User: The target is a NIPSNAP domain-containing protein from an unclassified Treponema, and the design is an 86-residue minibinder.

Target sequence: MVYLIRNVRVTGDWEKMESAAGDFVKHWAKQPQARSVEAWGNIAGPQDAYRFVAKFDSLADEEKFSLGLMEDKGYWEVMTRFIEVFSLEDDELVRTMD

Starting design: EKTIYEKAVINKGDYVYVRLEVIPDEELGIAIITSSITVETPDGKVFILQRLRYRYRKSNVPPPIEEIIERLERRLEAVRRFLARQ

Predicted starting complex, target first:
Amino acid sequence: MVYLIRNVRVTGDWEKMESAAGDFVKHWAKQPQARSVEAWGNIAGPQDAYRFVAKFDSLADEEKFSLGLMEDKGYWEVMTRFIEVFSLEDDELVRTMD
Amino acid sequence: EKTIYEKAVINKGDYVYVRLEVIPDEELGIAIITSSITVETPDGKVFILQRLRYRYRKSNVPPPIEEIIERLERRLEAVRRFLARQ
Repeated sequence: MVYLIRNVRVTGDWEKMESAAGDFVKHWAKQPQARSVEAWGNIAGPQDAYRFVAKFDSLADEEKFSLGLMEDKGYWEVMTRFIEVFSLEDDELVRTMD
Repeated sequence: EKTIYEKAVINKGDYVYVRLEVIPDEELGIAIITSSITVETPDGKVFILQRLRYRYRKSNVPPPIEEIIERLERRLEAVRRFLARQ
């Protein structure tokens, strides 16, 4: 399995956090290549750190997912609201080890 | 810190740039490779479409830079197609 993980911090409007996260997750989840999309918050650890996680069967599926988002007007609109709440730290592309 | 690939597209005031940087970490004996795609809009908004971080140990096989650049170029081309339709 391959995972795309977006690591973010809340640096903007906390009142909009749940809505912005929900819109982001919904948009990622619309892409057919992702087997699942989730947002993760911490029970313990930094309380302003969140992760958006998409699961894929292969690296090729992740690339189709990412390319599709970059061509999607709706995603660009979601991103303008996303940055009102979150700052991106980094993205990680990981796989399960055998 | 070294930039090893950089390319930009300007379309109707949107400035999109891709960047690949290599940052050695001497204490950990690794190199960190960051590939990023950033958009600056005419009204001054900045957002990062993607920023991937790769880690390579200095004693390992050299990082696959050509493959990382090819992935980044395909993403830039997707952005170009989007902007052409706007």

How does the design sit on the target?

Reply: The structures and the changes in binding described here are all predictions, not measurements. The binder uses mainly its fourth strand and its helix. On the strand, binder Arg51 and Arg53 pair backbone to backbone with target Asp91. Binder Val39, Phe47, Leu49, Val79, Phe82 and Leu83 gather around target Trp76, part of a hydrophobic helical surface that includes Met70, Met79 and Ile83. Arginines along the binder's helix form salt bridges with target Glu62, Glu63 and Glu71.

User: What does Leu49Met + Arg51Lys do to the binder?

Reply: This variant scores above the starting design and becomes the incumbent, the design on which further mutations are made. Both positions lie on the fourth strand. Met49 keeps leucine's backbone hydrogen bond to target Arg6 and its contact with Trp76, and also reaches target Met70. Lys51 gives up arginine's hydrogen bond to the backbone of target Leu88, but rests against Asp90 and stays paired with Asp91. The flexible methionine may fit the hydrophobic surface better, though neither mutation can be credited alone.

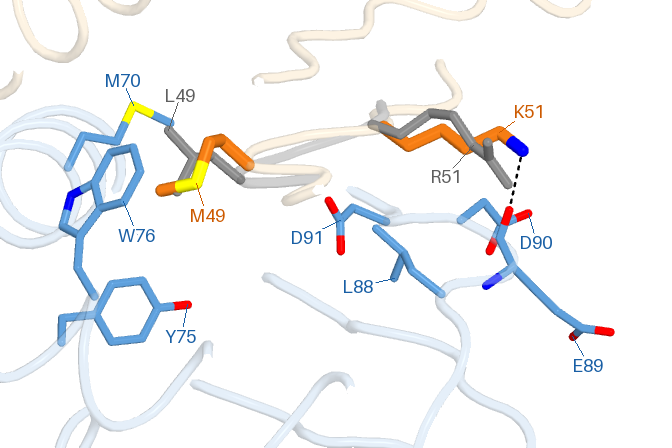
Leu49Met + Arg51Lys near target Met70, Trp76, Asp90 and Asp91, with old side chains in gray, new ones in orange and target residues in blue. Dashes in these pictures mark polar contacts in a single prediction; the text counts only contacts that most of the models share.

User: What about adding Glu1Met?

Reply: The predicted effect is positive, so the incumbent now carries Glu1Met + Leu49Met + Arg51Lys. Neither glutamate nor methionine makes a lasting contact with the target from this terminal loop. Elsewhere, binder Met49 gains target Tyr75, while binder Arg71 and Leu83 lose their packing against target Leu59 and Trp76, respectively. These indirect shifts do not clearly explain the gain.

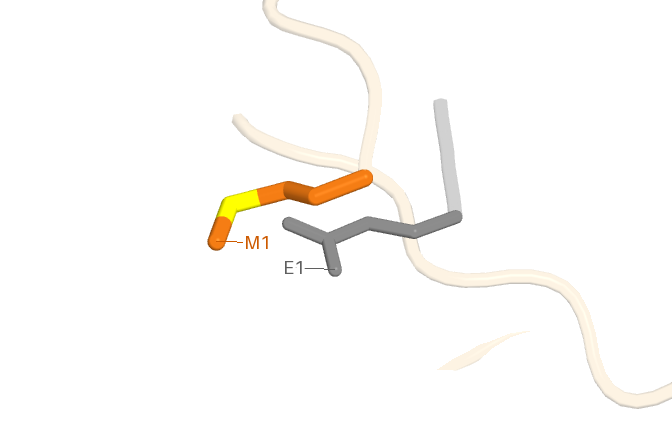
Glu1Met, with no target residue near enough to be drawn.

User: How does Phe47Leu fare?

Reply: It is predicted to bind more weakly than the incumbent and is dropped. From the fourth strand, Phe47 spans target Trp76, Met79, Thr80 and Ile83. Leucine keeps all but Trp76, which suggests that the ring's reach to the tryptophan matters. Binder Leu83 picks up a contact with that tryptophan, while binder Arg71 loses its salt bridge to target Glu62.

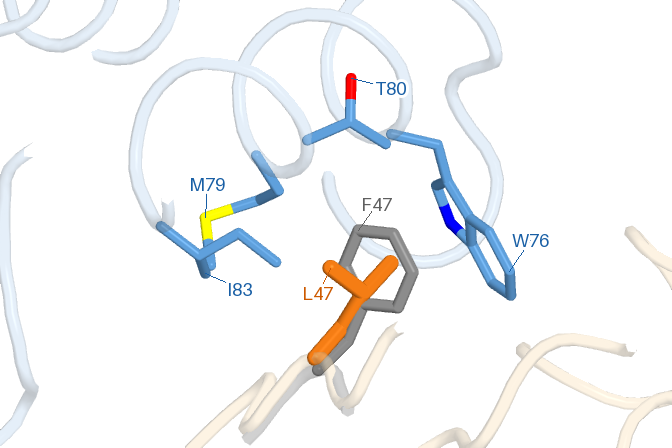
Phe47Leu beside target Trp76, Met79, Thr80 and Ile83.

User: And Phe82Val, on the binder's helix?

Reply: This is computed to be unfavorable, so Phe82 stays. The phenylalanine lies against target Glu71, Lys73 and Trp76, whereas the shorter valine misses Trp76. Binder Met49 also loses the tryptophan, and binder Arg53 loses its backbone pairing with target Asp91. A large ring here probably helps hold the cluster around Trp76 together.

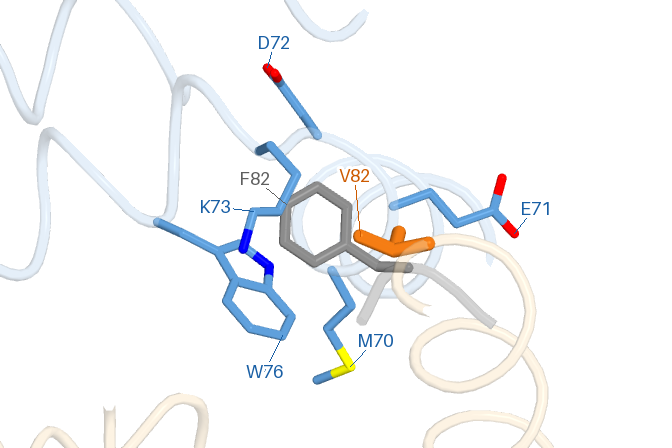
Phe82Val with target Glu71, Lys73 and Trp76.

User: What happens with Met49Asp + Leu52His?

Reply: The variant scores far below the incumbent and is discarded. Asp49 forms a salt bridge with target Arg6 and a hydrogen bond with Tyr75, but gives up methionine's packing against target Met70, Tyr75 and Trp76. It also puts a negative charge near target Asp91. Further along the strand, His52 keeps leucine's contacts with target Asp91 and Leu93 but not Glu92. Lost hydrophobic packing and charge repulsion are plausible causes, although the histidine may contribute.

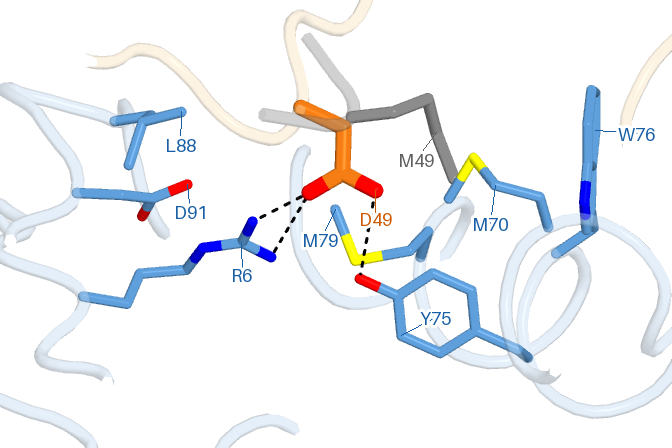
Met49Asp among target Arg6, Met70, Tyr75, Trp76 and Asp91.

User: What does Phe47Val give?

Reply: The predicted effect is negative, and the incumbent stands. Valine still touches target Met79 and Ile83 but reaches neither Trp76 nor Thr80. Valine generally suits a strand, yet like leucine it appears too small to replace the ring here.

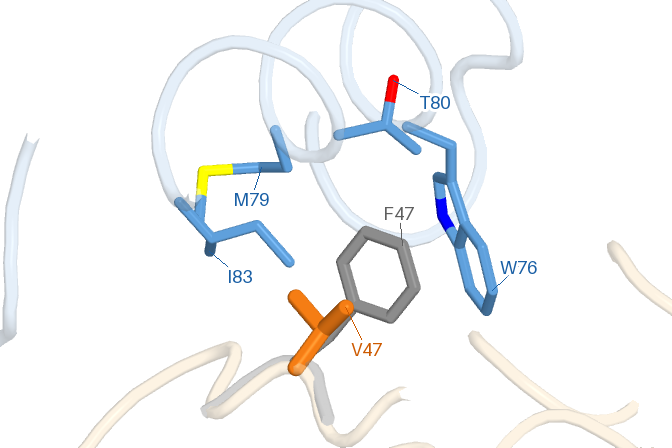
Phe47Val alongside target Trp76, Met79, Thr80 and Ile83.

User: How about Leu52Ile?

Reply: It scores about level with the incumbent and is not adopted. Leucine lies against target Asp91, Glu92 and Leu93, while isoleucine retains only Leu93. Nearby, binder Gln50 gains a hydrogen bond to target Ser66. Either these changes offset each other or the exact packing at binder position 52 matters little.

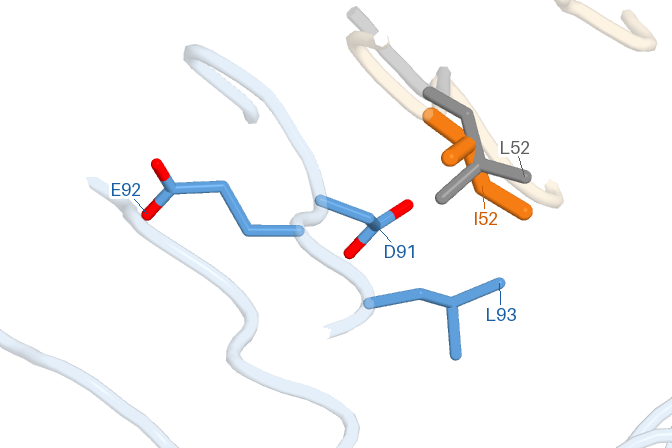
Leu52Ile next to target Asp91, Glu92 and Leu93.

User: And Val61Ala?

Reply: Predicted binding is essentially unchanged, and Val61 stays. It sits in a binder loop where neither side chain holds a contact with the target, so trimming it presumably takes nothing from the interface.

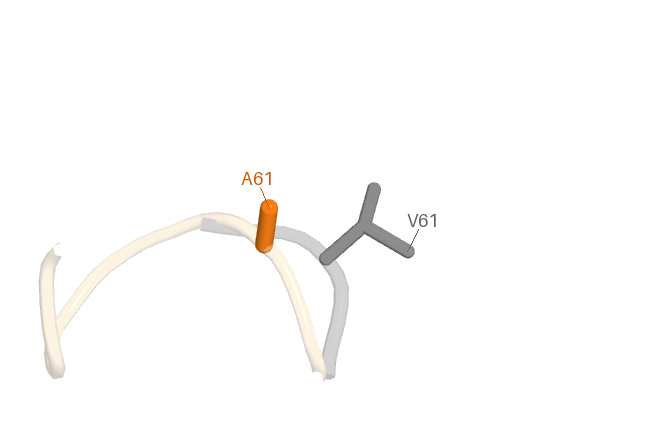
Val61Ala, with no target residue within drawing distance.

User: What comes of Phe47Leu + Leu83Phe?

Reply: The pair is computed to be unfavorable and is not kept. Leu47 touches target Met79 and Ile83 but loses Trp76 and Thr80. On the binder's helix, Phe83 reaches target Trp76, which the incumbent's Leu83 does not consistently do. A ring arriving from the helix apparently cannot stand in for the ring on the strand.

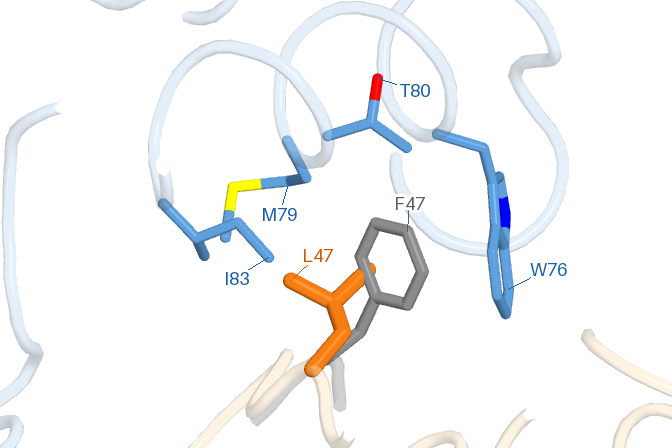
Phe47Leu facing target Trp76, Met79, Thr80 and Ile83.

User: What is the effect of Val22Thr?

Reply: It is computed to be neutral, leaving the incumbent in place. This position is on the binder's second strand and has no persistent target contact before or after. Threonine is close to valine in shape, which may be why the added hydroxyl is tolerated.

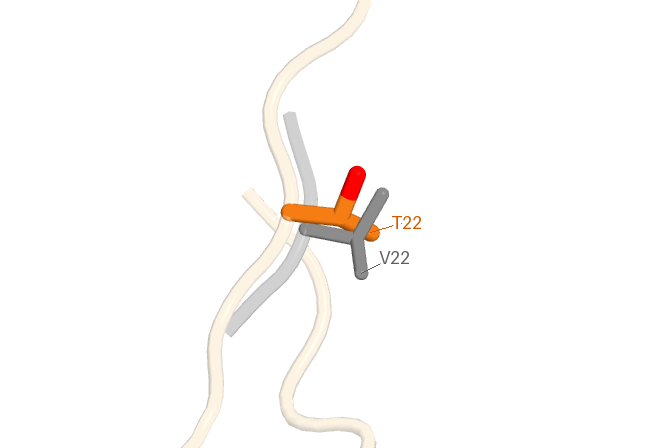
Val22Thr, with no target residue close enough to appear.

User: How does Met49Asp + Gln50Gly compare?

Reply: It is predicted to bind far more weakly and is rejected. Asp49 forms a salt bridge with target Arg6 and still touches Met70, but loses Tyr75 and Trp76 and sits near the like charge of Asp91. Binder Gln50 only grazes the target, as does its replacement, though glycine could loosen the strand. Binder Arg53 also loses its backbone pairing with target Asp91. Both variants containing Asp49 fall steeply, which casts suspicion on the aspartate, but neither isolates it.

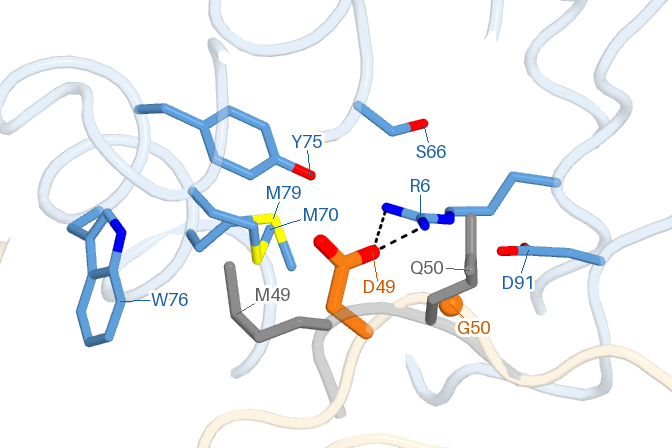
Met49Asp + Gln50Gly with target Arg6, Met70, Tyr75, Trp76 and Asp91.

User: What about Lys45Tyr?

Reply: It scores below the incumbent, so Lys45 remains. From the fourth strand, the lysine lies against target Thr80 and Ile83, while tyrosine touches only Ile83. Lysine's long, flexible chain may follow this helical surface better than a rigid ring, and losing its charge could also matter.

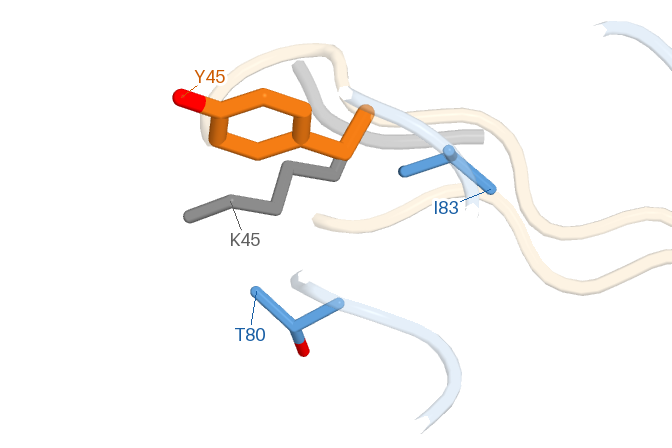
Lys45Tyr beside target Thr80 and Ile83.

User: And Gln50Phe?

Reply: The predicted effect is negligible, and the mutation is not carried forward. Where glutamine only brushes the target, phenylalanine settles against target Met70. Among other shifts, however, binder Met49 loses target Tyr75 and binder Leu52 loses target Glu92, so gains and losses may cancel.

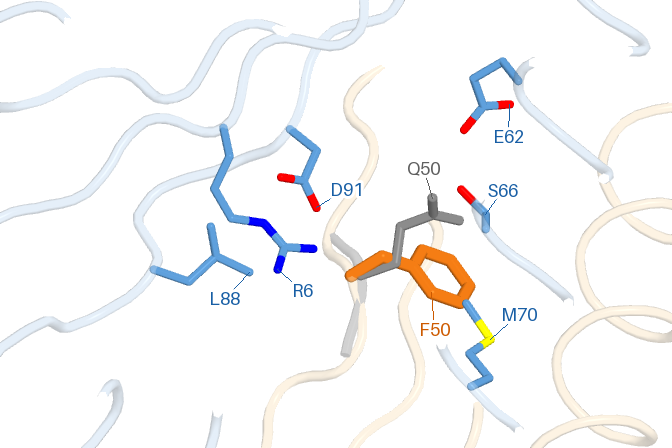
Gln50Phe amid target Arg6, Glu62, Ser66, Met70, Leu88 and Asp91.

User: How does Leu52Tyr do?

Reply: It scores about the same as the incumbent, which keeps Leu52. Tyrosine preserves the contacts with target Asp91, Glu92 and Leu93 and adds Leu4. Meanwhile, binder Lys45 and Phe47 lose target Ile83, and Phe47 also loses target Thr80. Together with the isoleucine result, this suggests that binder position 52 accepts several shapes of largely hydrophobic side chain.

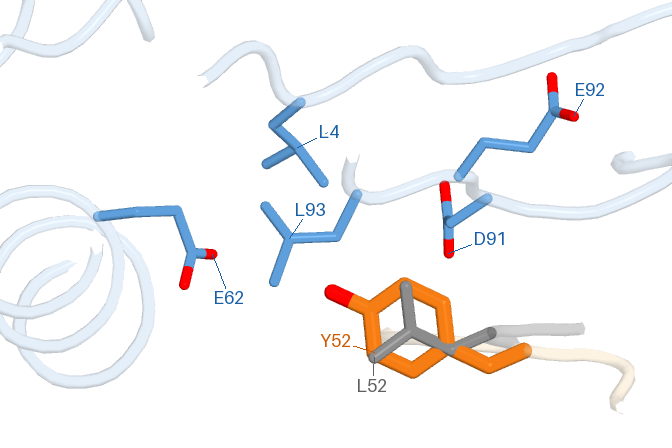
Leu52Tyr near target Leu4, Asp91, Glu92 and Leu93.

User: What happens with Lys45Trp + Val46Leu?

Reply: This is computed to be strongly unfavorable, and neither mutation is kept. Like tyrosine, Trp45 holds target Ile83 but loses Thr80. Next door, Val46 only skims target Ile83, and Leu46 makes no lasting contact. Binder Phe47 also loses target Met79 and Thr80, and binder Met49 loses target Tyr75. The added bulk may unseat this stretch of strand, though the blame cannot be divided between the mutations.

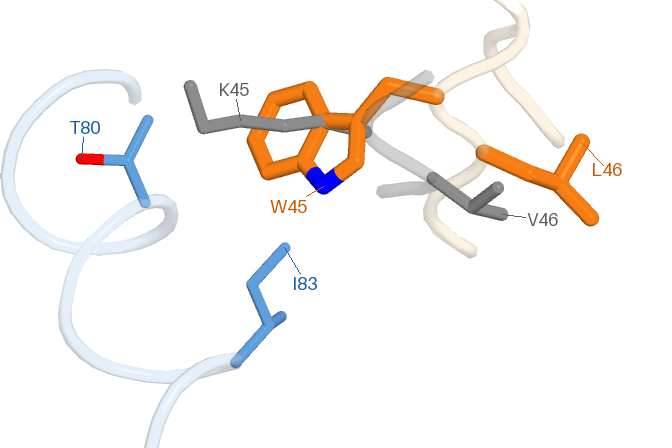
Lys45Trp + Val46Leu with target Thr80 and Ile83.

User: What does Ala78Asn do?

Reply: It is predicted to bind more weakly, so Ala78 stays. On the binder's helix, alanine rests against target Glu71. Asparagine keeps that contact, adds a hydrogen bond to Glu71 and touches target Leu67, but binder Arg81 loses its salt bridge to Glu71. The asparagine may compete for the glutamate, making its new contacts a poor trade.

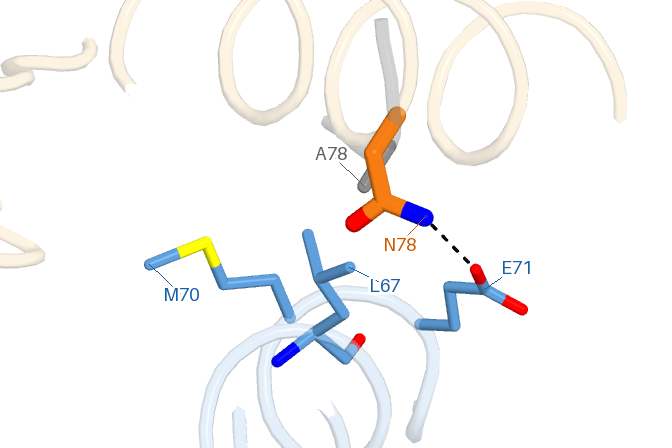
Ala78Asn beside target Leu67, Met70 and Glu71.

User: Which design is best overall?

Reply: It is the incumbent carrying Glu1Met + Leu49Met + Arg51Lys. It scores far above the starting design, and its interface is predicted with confidence.

Final design: MKTIYEKAVINKGDYVYVRLEVIPDEELGIAIITSSITVETPDGKVFIMQKLRYRYRKSNVPPPIEEIIERLERRLEAVRRFLARQ

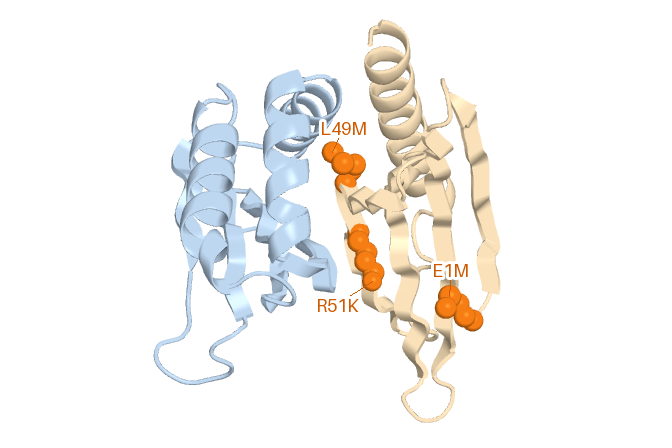
The whole final complex, with the target in pale blue, the binder in pale orange and the side chains that differ from the start as orange spheres.

User: What does this target want from a binder?

Reply: The predictions favor hydrophobic cover over target Trp76 and its neighbors. That means aromatic rings at binder positions 47 and 82 and a flexible nonpolar side chain such as methionine at 49, supported by Val39 and Val79. The favored design also pairs the backbone of binder Lys51 and Arg53 with target Asp91, and sets binder Arg53, Arg71, Arg74, Arg75, Arg81 and Arg85 against the target's acidic Asp90, Glu62, Glu63 and Glu71, although no variant tests those arginines directly.

On the binder, the predictions favor keeping lysine at 45 and a small alanine at 78, and they tolerate the single mutations tried at 22, 50, 52 and 61. They argue against smaller aliphatic residues at 47 or 82, bulky rings at 45, asparagine at 78 and, judging from paired mutations, a negative charge at 49, close to target Asp91.